Researcher: How does a small protein grip a surface that mixes exposed aromatic rings, charged side chains and the open edge of a β-sheet? The target is a putative restriction endonuclease domain-containing protein from Cyanophyceae, and the design is a 78-residue minibinder.

Target sequence: MIATRKLPHLSPQEYFEWEAQQERRYEYFDGEVFAMTGGSLPHADIALNIASGLKEHLRGRCKVRNSDAKVGITENGPFVYPDVSVSCDDRDRTAQQFSRYPCLIVEVLSPGTEAYDRGGKFALYRRLESLQEYVLVGSETQTVDVFRRNQSGAWTFIPYTAGDHIQLTSIGVTISIDAFYADVVLEKPEKIGQGRVE

Starting binder: DDDDDEYRKIELKFKDDDFYLEMTMEIRERSDGRKSVKLSVKEFINELYDEILNDILERAAEGKTEVELFFEDEEDEQ

The predicted pose of the binder on its target:
């Protein structure tokens, strides 16, 4: 159903012009475009809680952007729309088309995409020299995984669960992961076998 | 960083016409009793890579285990 496979190879400039005429957003990889799909309501609620919480804690020190904001892995792409991105770089404050220097990216997991989010998508984001932390937030359970770049150039994976506080060293913020899930009904009950469907 | 008192190394190598995957997992019991896993990956990124990495990290998360990830992307670099 995605018509993007029928398009000619698009240069980055052609992609920006073409996407501006579309009714939805498309991610861009090496001449090809891929339509973004909408998230569930719990996914959207979690993403909003994260973005608003980070913005409140940062108090304007860094730019917090939602999934409407494009991030460029390089000046020529790939171009993607992470659920939340944070940039403390002055060049991104005045940027108009896409952010280039996020230090933190947060993705809210959707069912069926977890492997890609931990694998290939993380590999894509690691190409951003500015990126210091990548955070995956569960939508079916209250789980938060942090990937933190260390001084050796490796990454430390740190899993968190409900009740934990997460220290986002990239931006100097400590926040309870319970805040990410405030007023959210998770996508699927953790205890599906207990006969509740809500 | 560590003492490496109990250090095990597991290598996974998959190769066929269309992809190449080489992973090394080093499991370490730290002197403070915590477990850590060092994962080194050398591969073109694809669905197999995604699924294997995902499974390793899901199991680590269940045990609340921190993992050090070393990405050797010589064949994946542009």
């Amino acid at each position: 159903m995605i018509a993007t496979r029928k398009l000619p190879h698009l240069s980055p400039q052609e992609y920006f012009e073409w996407e501006a005429q579309q009714e939805r957003r498309y991610e861009y990889f090496d001449g090809e475009v891929f339509a973004m799909t909408g998230g569930s309501l719990p996914h959207a609620d979690i993403a909003l809680n994260i973005a608003s919480g980070l913005k409140e804690h940062l108090r304007g020190r860094c730019k917090v952007r939602n999934s409407d904001a494009k991030v460029g892995i390089t000046e020529n792409g790939p171009f993607v729309y992470p659920d939340v991105s944070v940039s403390c770089d002055d060049r991104d404050r005045t940027a108009q088309q896409f952010s280039r220097y996020p230090c933190l990216i947060v993705e809210v997991l959707s069912p069926g995409t977890e492997a890609y989010d931990r694998g290939g998508k993380f590999a894509l984001y690691r190409r951003l020299e500015s990126l210091q932390e990548y955070v995956l937030v569960g939508s079916e359970t209250q789980t938060v995984d942090v990937f933190r770049r260390n001084q050796s150039g490796a990454w430390t994976f740190i899993p968190y669960t409900a009740g934990d506080h997460i220290q986002l060293t990239s931006i100097g913020v400590t926040i309870s992961i319970d805040a990410f899930y405030a007023d959210v009904v998770l996508e699927k009950p953790e205890k599906i076998g207990q006969g509740r469907v809500e | 960083d560590d003492d490496d008192d109990e250090y095990r190394k597991i290598e996974l190598k998959f190769k066929d016409d269309d992809f190449y995957l080489e992973m090394t997992m080093e499991i370490r019991e730290r002197s403070d009793g915590r477990k850590s896993v060092k994962l080194s990956v050398k591969e073109f990124i694809n669905e197999l890579y995604d699924e294997i990495l995902n499974d390793i990290l899901e199991r680590a998360a269940e045990g609340k285990t921190e993992v050090e990830l070393f990405f050797e992307d010589e064949e994946d670099e542009q």

Modeller: Every structure and effect here rests on a model's prediction of the interface, not on measurement. The binder's second helix lies against a target helix carrying Ala115, Arg118 and Gly119, and reaches across to the target's sheet. The binder's fourth strand pairs with that sheet at Trp155 and Phe157. Each variant is compared with the parent, the best design so far.

Researcher: Suppose I drop the variant with A60R, F70V and F71Y. Would I miss a better predicted binder?

Modeller: No, drop it; predicted binding declines sharply. In the parent, the binder's helical Ala60 rests on target Phe157. On the binder's strand, Phe70 touches target Ala154, while Phe71 lies against Phe122, Arg126 and Trp155. The variant has no reliable bound structure. Added charge, lost bulk or a new hydroxyl could each disturb these largely nonpolar contacts, but their effects can't be separated.

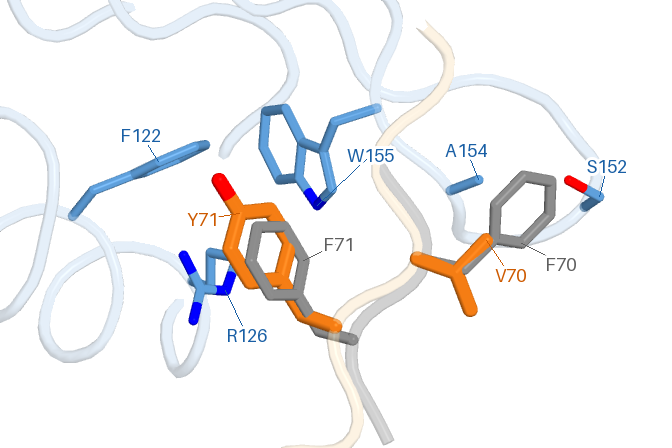
F71Y and F70V near target Phe122, Arg126, Ala154 and Trp155, with old side chains gray, new ones orange and target residues blue. Throughout, dashed lines are the polar contacts of just the one model drawn; only those that persist from model to model count as bonds in the text.

Researcher: Sort A61Y into a predicted bin: stronger binder, weaker binder or no change.

Modeller: Weaker binder, by prediction. Ala61, on the binder's second helix, touches target Phe157 and Pro159. Tyrosine keeps both, reaches Thr143 and Thr161, and hydrogen bonds to Asp145 and the backbone of Val144 and Asp145. Binder Lys64 loses its hydrogen bond to target Thr161. The extra contacts don't explain the decline, though the ring may be awkward to accommodate where a methyl group fits.

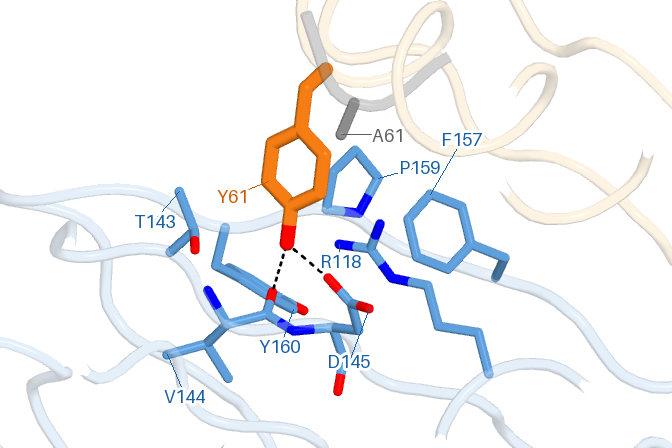
A61Y with target Thr143, Val144, Asp145, Phe157 and Pro159.

Researcher: Does the variant with I45R, L57R and V67T lose predicted affinity?

Modeller: Yes, a great deal in the model, which cannot place it with confidence. The binder's loop residue Ile45 only grazes target Gly120 and Ala123. Its helical Leu57, however, lies against target Arg118, Phe147 and Phe157, and its strand residue Val67 also covers Phe157. Putting charge and a hydroxyl on that aromatic patch is a plausible cost, although no replacement is isolated.

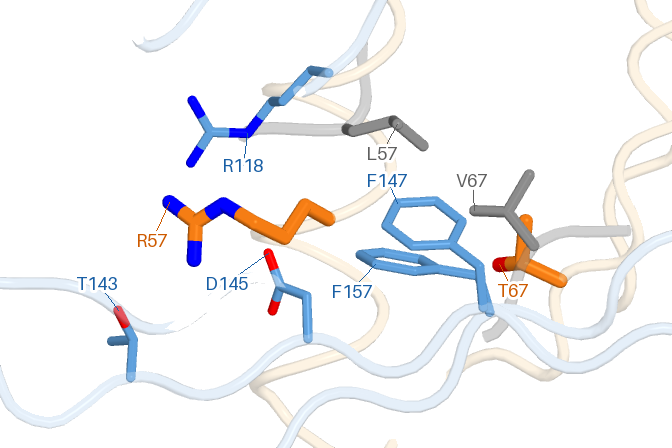
L57R and V67T with target Arg118, Phe147 and Phe157.

Researcher: I45L, L57Y and E68D together: keep or toss, on predicted binding?

Modeller: Toss; predicted binding worsens. Binder Tyr57 touches the same three target residues as leucine does, and Leu45 makes no lasting contact. On the binder's strand, Glu68 only brushes target Trp155, whereas the shorter Asp68 hydrogen bonds to Thr156. Tyrosine may fit the aromatic patch less comfortably, but the contacts don't identify a cause.

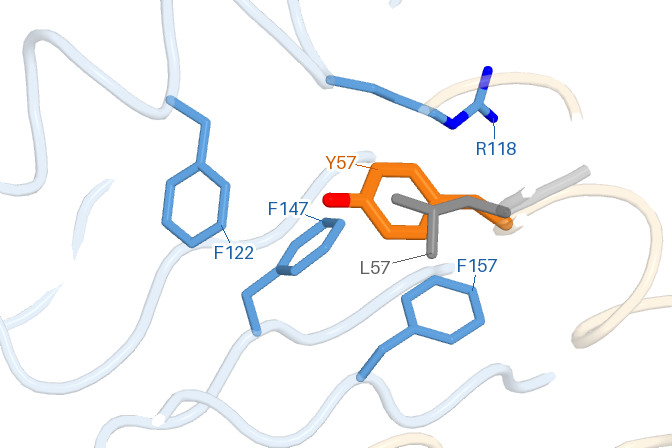
L57Y with target Arg118, Phe122, Phe147 and Phe157.

Researcher: Should I expect D50N to leave binding intact, or change it?

Modeller: Expect it to stay about intact, so the parent stands. Asp50, on the binder's second helix, touches target Ala115, Tyr116 and Gly119 and hydrogen bonds to the Gly120 backbone. Asparagine keeps all but the Gly119 contact, suggesting that a neutral acceptor serves as well as a charged one. Binder Lys64 again loses its bond to target Thr161, so that loss alone probably doesn't explain A61Y.

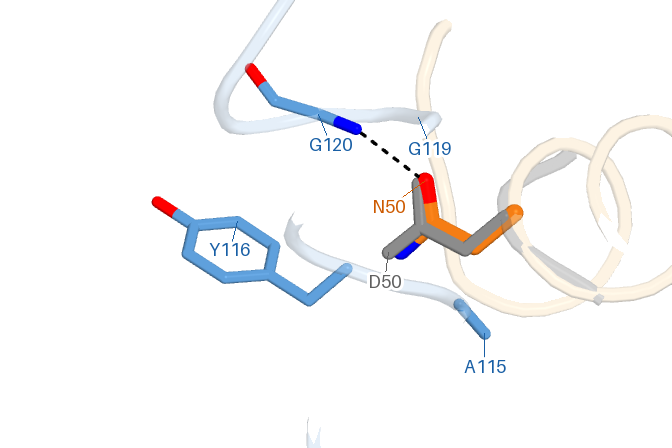
D50N with target Ala115, Tyr116, Gly119 and Gly120.

Researcher: Is the variant with Y49R, F71K and D73N predicted to bind worse than the parent?

Modeller: Yes, far worse, with no dependable pose predicted. In the parent, binder Tyr49 sits on target Gly119 from the second helix, Phe71 occupies its aromatic niche, and Asp73, further along the strand, skims target Arg126. The variant swaps two rings for positive charges and removes a negative one. Repulsion from Arg126 and lost packing are both reasonable suspects.

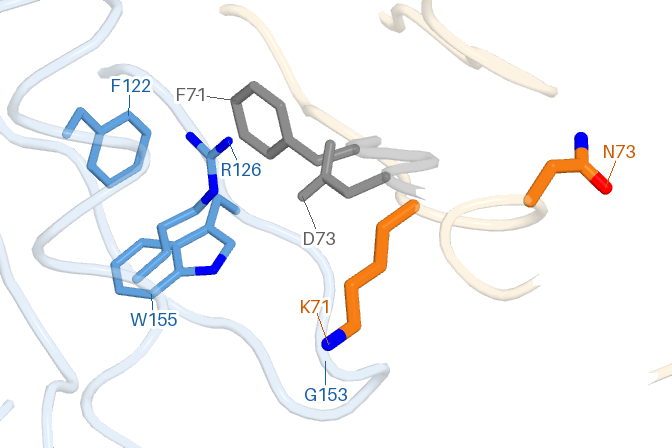
F71K and D73N with target Phe122, Arg126 and Trp155.

Researcher: If I leave out the variant with L57A, E68D and D73E, do I miss a better predicted binder?

Modeller: No; predicted binding falls steeply, and the pose becomes uncertain. The two binder strand replacements keep their charge and alter residues that only graze target Trp155 and Arg126. Alanine at binder position 57 removes most of the side chain covering target Phe147 and Phe157. That seems the likeliest cause, but it remains an inference.

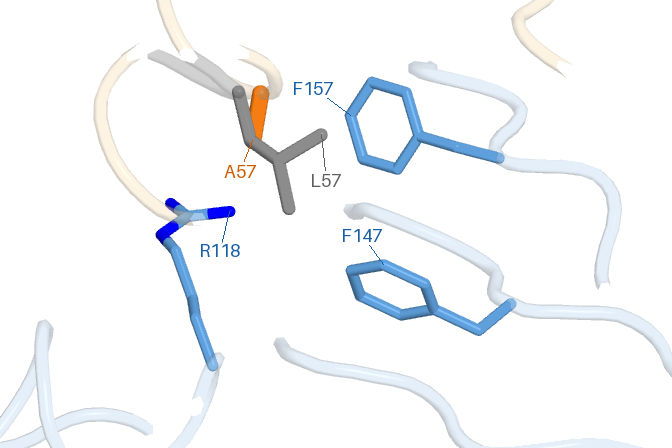
L57A with target Arg118, Phe147 and Phe157.

Researcher: Which predicted bin takes V67S: stronger, weaker or unchanged?

Modeller: Much weaker, and the model finds no convincing complex. Binder Val67 both pairs with the backbone of target Phe157 and packs against that residue. Serine could make the same backbone bond, but offers less nonpolar surface and favors strands less. Threonine also appears here in a poorly rated variant, which is consistent with a need for a nonpolar side chain.

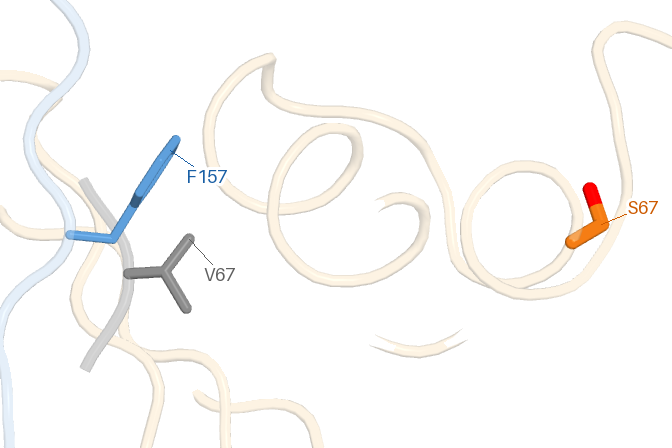
V67S beside target Phe157, with the variant laid onto the parent's pose.

Researcher: Does E58M cost any predicted affinity?

Modeller: No, predicted affinity is about the same, and the parent stays. Glu58, on the binder's second helix, forms a salt bridge with target Arg118. Methionine gives that up and only brushes Glu114 and Arg118. The bridge may contribute little because water competes for both charges.

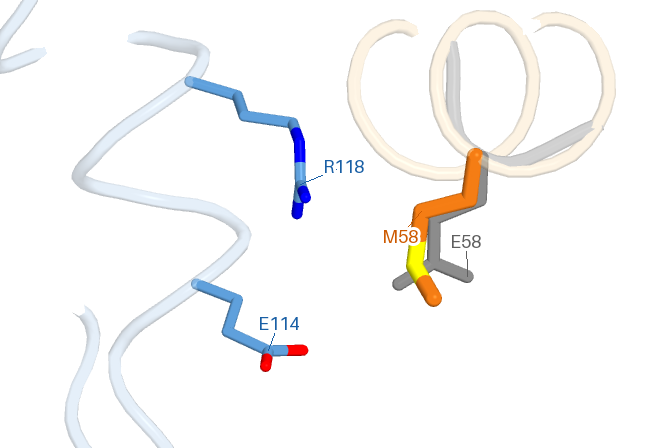
E58M with target Glu114 and Arg118.

Researcher: D73V: keep or toss, going by the predictions?

Modeller: Keep; predicted binding improves greatly, and this becomes the parent. Binder Asp73 only skims target Arg126, and valine has no steady target contact. Elsewhere, binder Glu68 gains a hydrogen bond to target Asn150 and a contact with Ala154, while binder Tyr49 loses Gly119. Valine's preference for strands may steady the binder's pairing edge. That would fit the lack of any rescue by asparagine or glutamate here, though both come with other replacements.

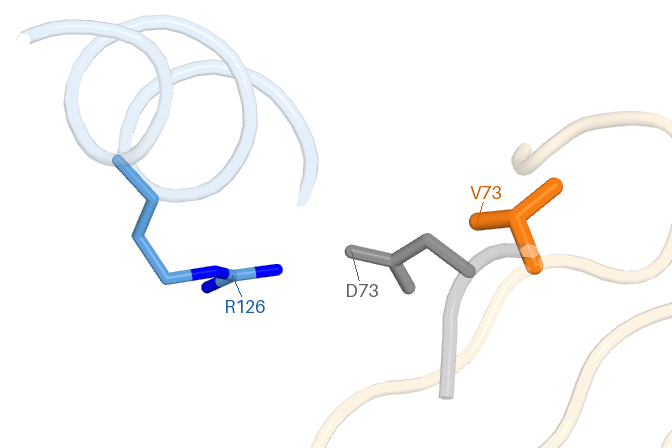
D73V beside target Arg126.

Researcher: Should I expect E6L to preserve binding, or change it?

Modeller: The prediction is a large change for the worse. Position 6 is on the binder's first helix, and neither side chain makes steady contact with the target. Binder Tyr49 and Leu69 gain packing on target Gly119 and Trp155, respectively, while binder Glu68 loses Ala154. Those shifts don't account for so large a drop.

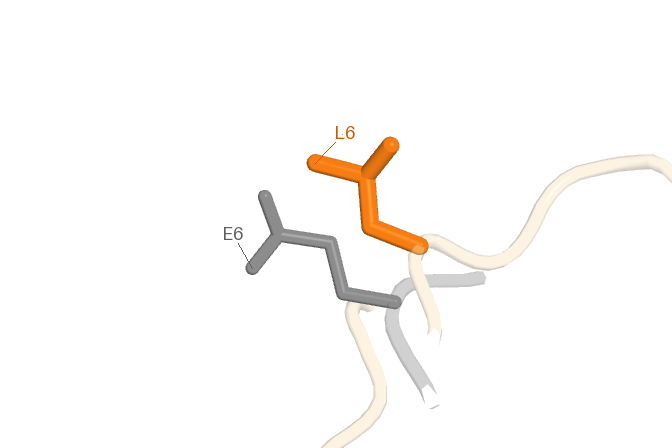
E6L, with the parent laid onto the variant's pose and no target residue close enough to draw.

Researcher: Is the variant with M23F, E43G and N54S predicted to bind worse than the parent?

Modeller: No, it is predicted to bind better, and all three replacements carry forward. Binder positions 23, on the second strand, and 43, in a loop, have no steady target contact before or after. On the second helix, Ser54 keeps asparagine's contact with target Ala115 and hydrogen bond to Arg118, and now also packs against Arg118.

Binder Glu58 gains packing on Arg118 as Leu57 loses it, and Glu68 loses target Ala154. Binder Tyr49 regains target Gly119 and hydrogen bonds to Arg126. The smaller serine may let the helix settle differently, but the other two could act through the fold, so the credit is shared.

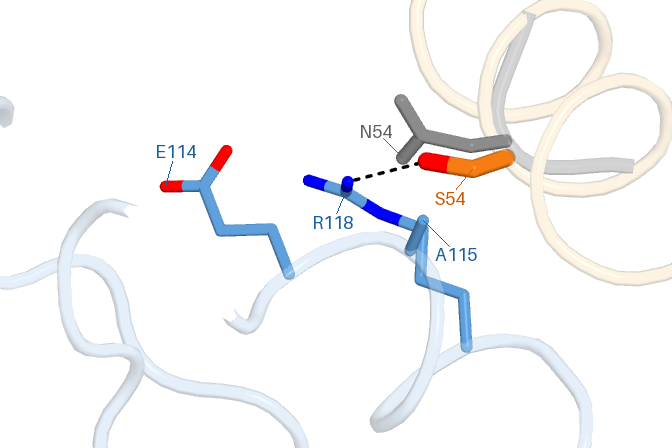
N54S with target Glu114, Ala115 and Arg118.

Researcher: Would dropping the variant with Y49E, L69V and F71G mean missing a better predicted binder?

Modeller: No, drop it; predicted binding is far poorer, with no trustworthy pose. Binder Leu69 pairs with the backbone of target Trp155 and packs against Phe147, Trp155 and Phe157. Valine shortens that reach, glycine removes the ring at 71, and glutamate replaces the tyrosine contacting target Gly119 and Arg126. The combined loss of packing probably matters, but I can't apportion it.

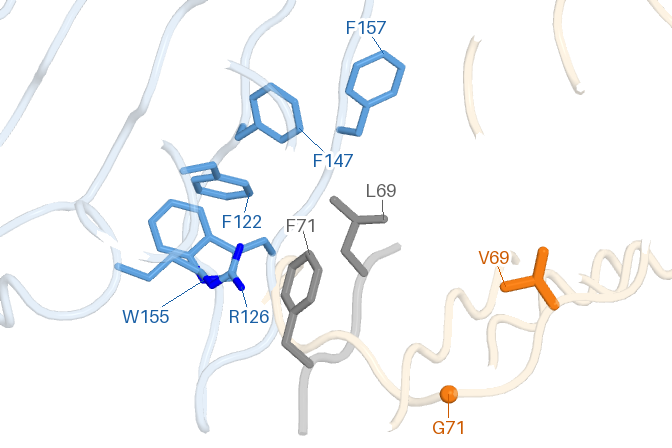
L69V and F71G with target Phe122, Arg126, Phe147, Trp155 and Phe157, the variant laid onto the parent's pose.

Researcher: Sort E66W by prediction: stronger, weaker or no change.

Modeller: Far weaker in the model, which settles on no clear complex. Binder Glu66 sits in the loop just before the pairing strand and leans on target Ile158. Tryptophan might seem a natural partner for isoleucine, but its rigid bulk could disturb the entry to the strand. Without a pose, that is conjecture.

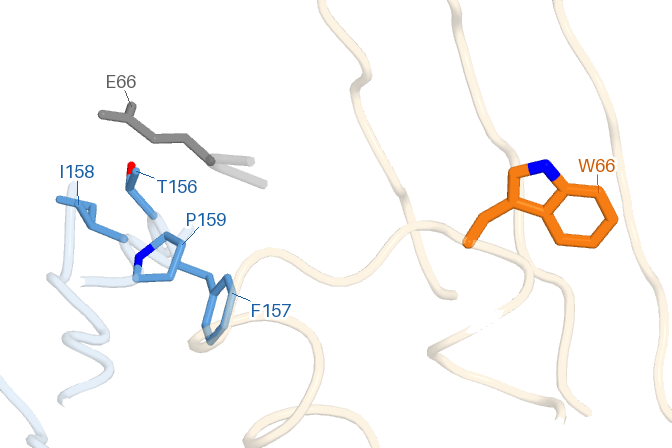
E66W with target Thr156, Phe157, Ile158 and Pro159, the variant laid onto the parent's pose.

Researcher: Does the variant with D2P, D5E and R59K lose predicted affinity?

Modeller: No, predicted affinity is essentially preserved, and the parent stays. Positions 2 and 5 lie on the binder's first helix and 59 on its second. None holds a steady target contact before or after, which fits the neutral result.

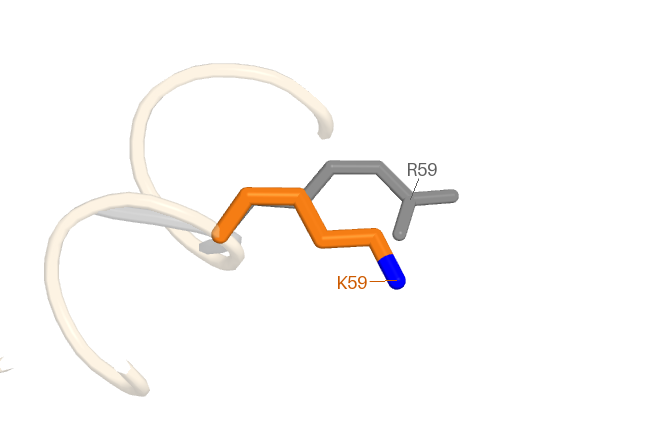
R59K, with no target residue close enough to draw.

Researcher: Which design comes out best overall?

Modeller: The one carrying M23F, E43G, N54S and D73V. It is predicted to bind far better than the start, with a confidently modelled interface.

Final binder: DDDDDEYRKIELKFKDDDFYLEFTMEIRERSDGRKSVKLSVKGFINELYDEILSDILERAAEGKTEVELFFEVEEDEQ

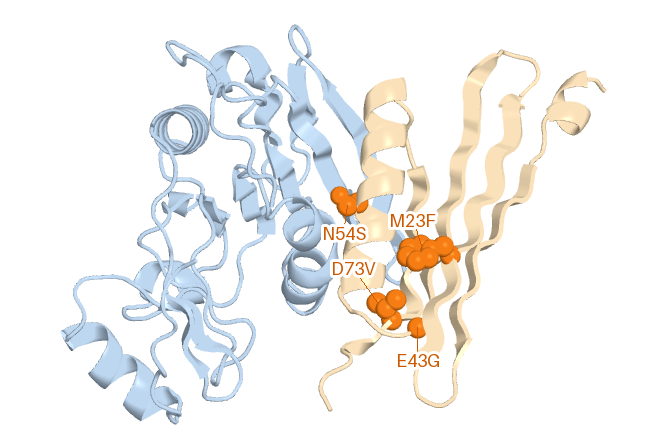
The whole final complex, with the target pale blue, the binder pale orange and side chains that differ from the start as orange spheres.

Researcher: So what does this target want from a binder?

Modeller: The predictions favor a strand that pairs with target Trp155 and Phe157, backed by nonpolar side chains. Binder Leu57, Val67, Leu69 and Phe71 cover the target's aromatic residues, with small alanines at 60 and 61. Evidence is direct for Val67 and Ala61; the others change only in combinations.

Around that patch, the predictions favor binder Tyr49 by target Gly119 and Arg126, a hydrogen bond acceptor at 50 for the Gly120 backbone, and a small polar residue at 54 by Arg118, though serine is never tried alone. The salt bridge from binder position 58 appears dispensable, and valine is clearly preferred to aspartate at 73.

They disfavor shrinking or charging the nonpolar patch, large rings at binder positions 61 and 66, and leucine at 6. More contacts need not improve predicted binding, and residues that make none can change it greatly.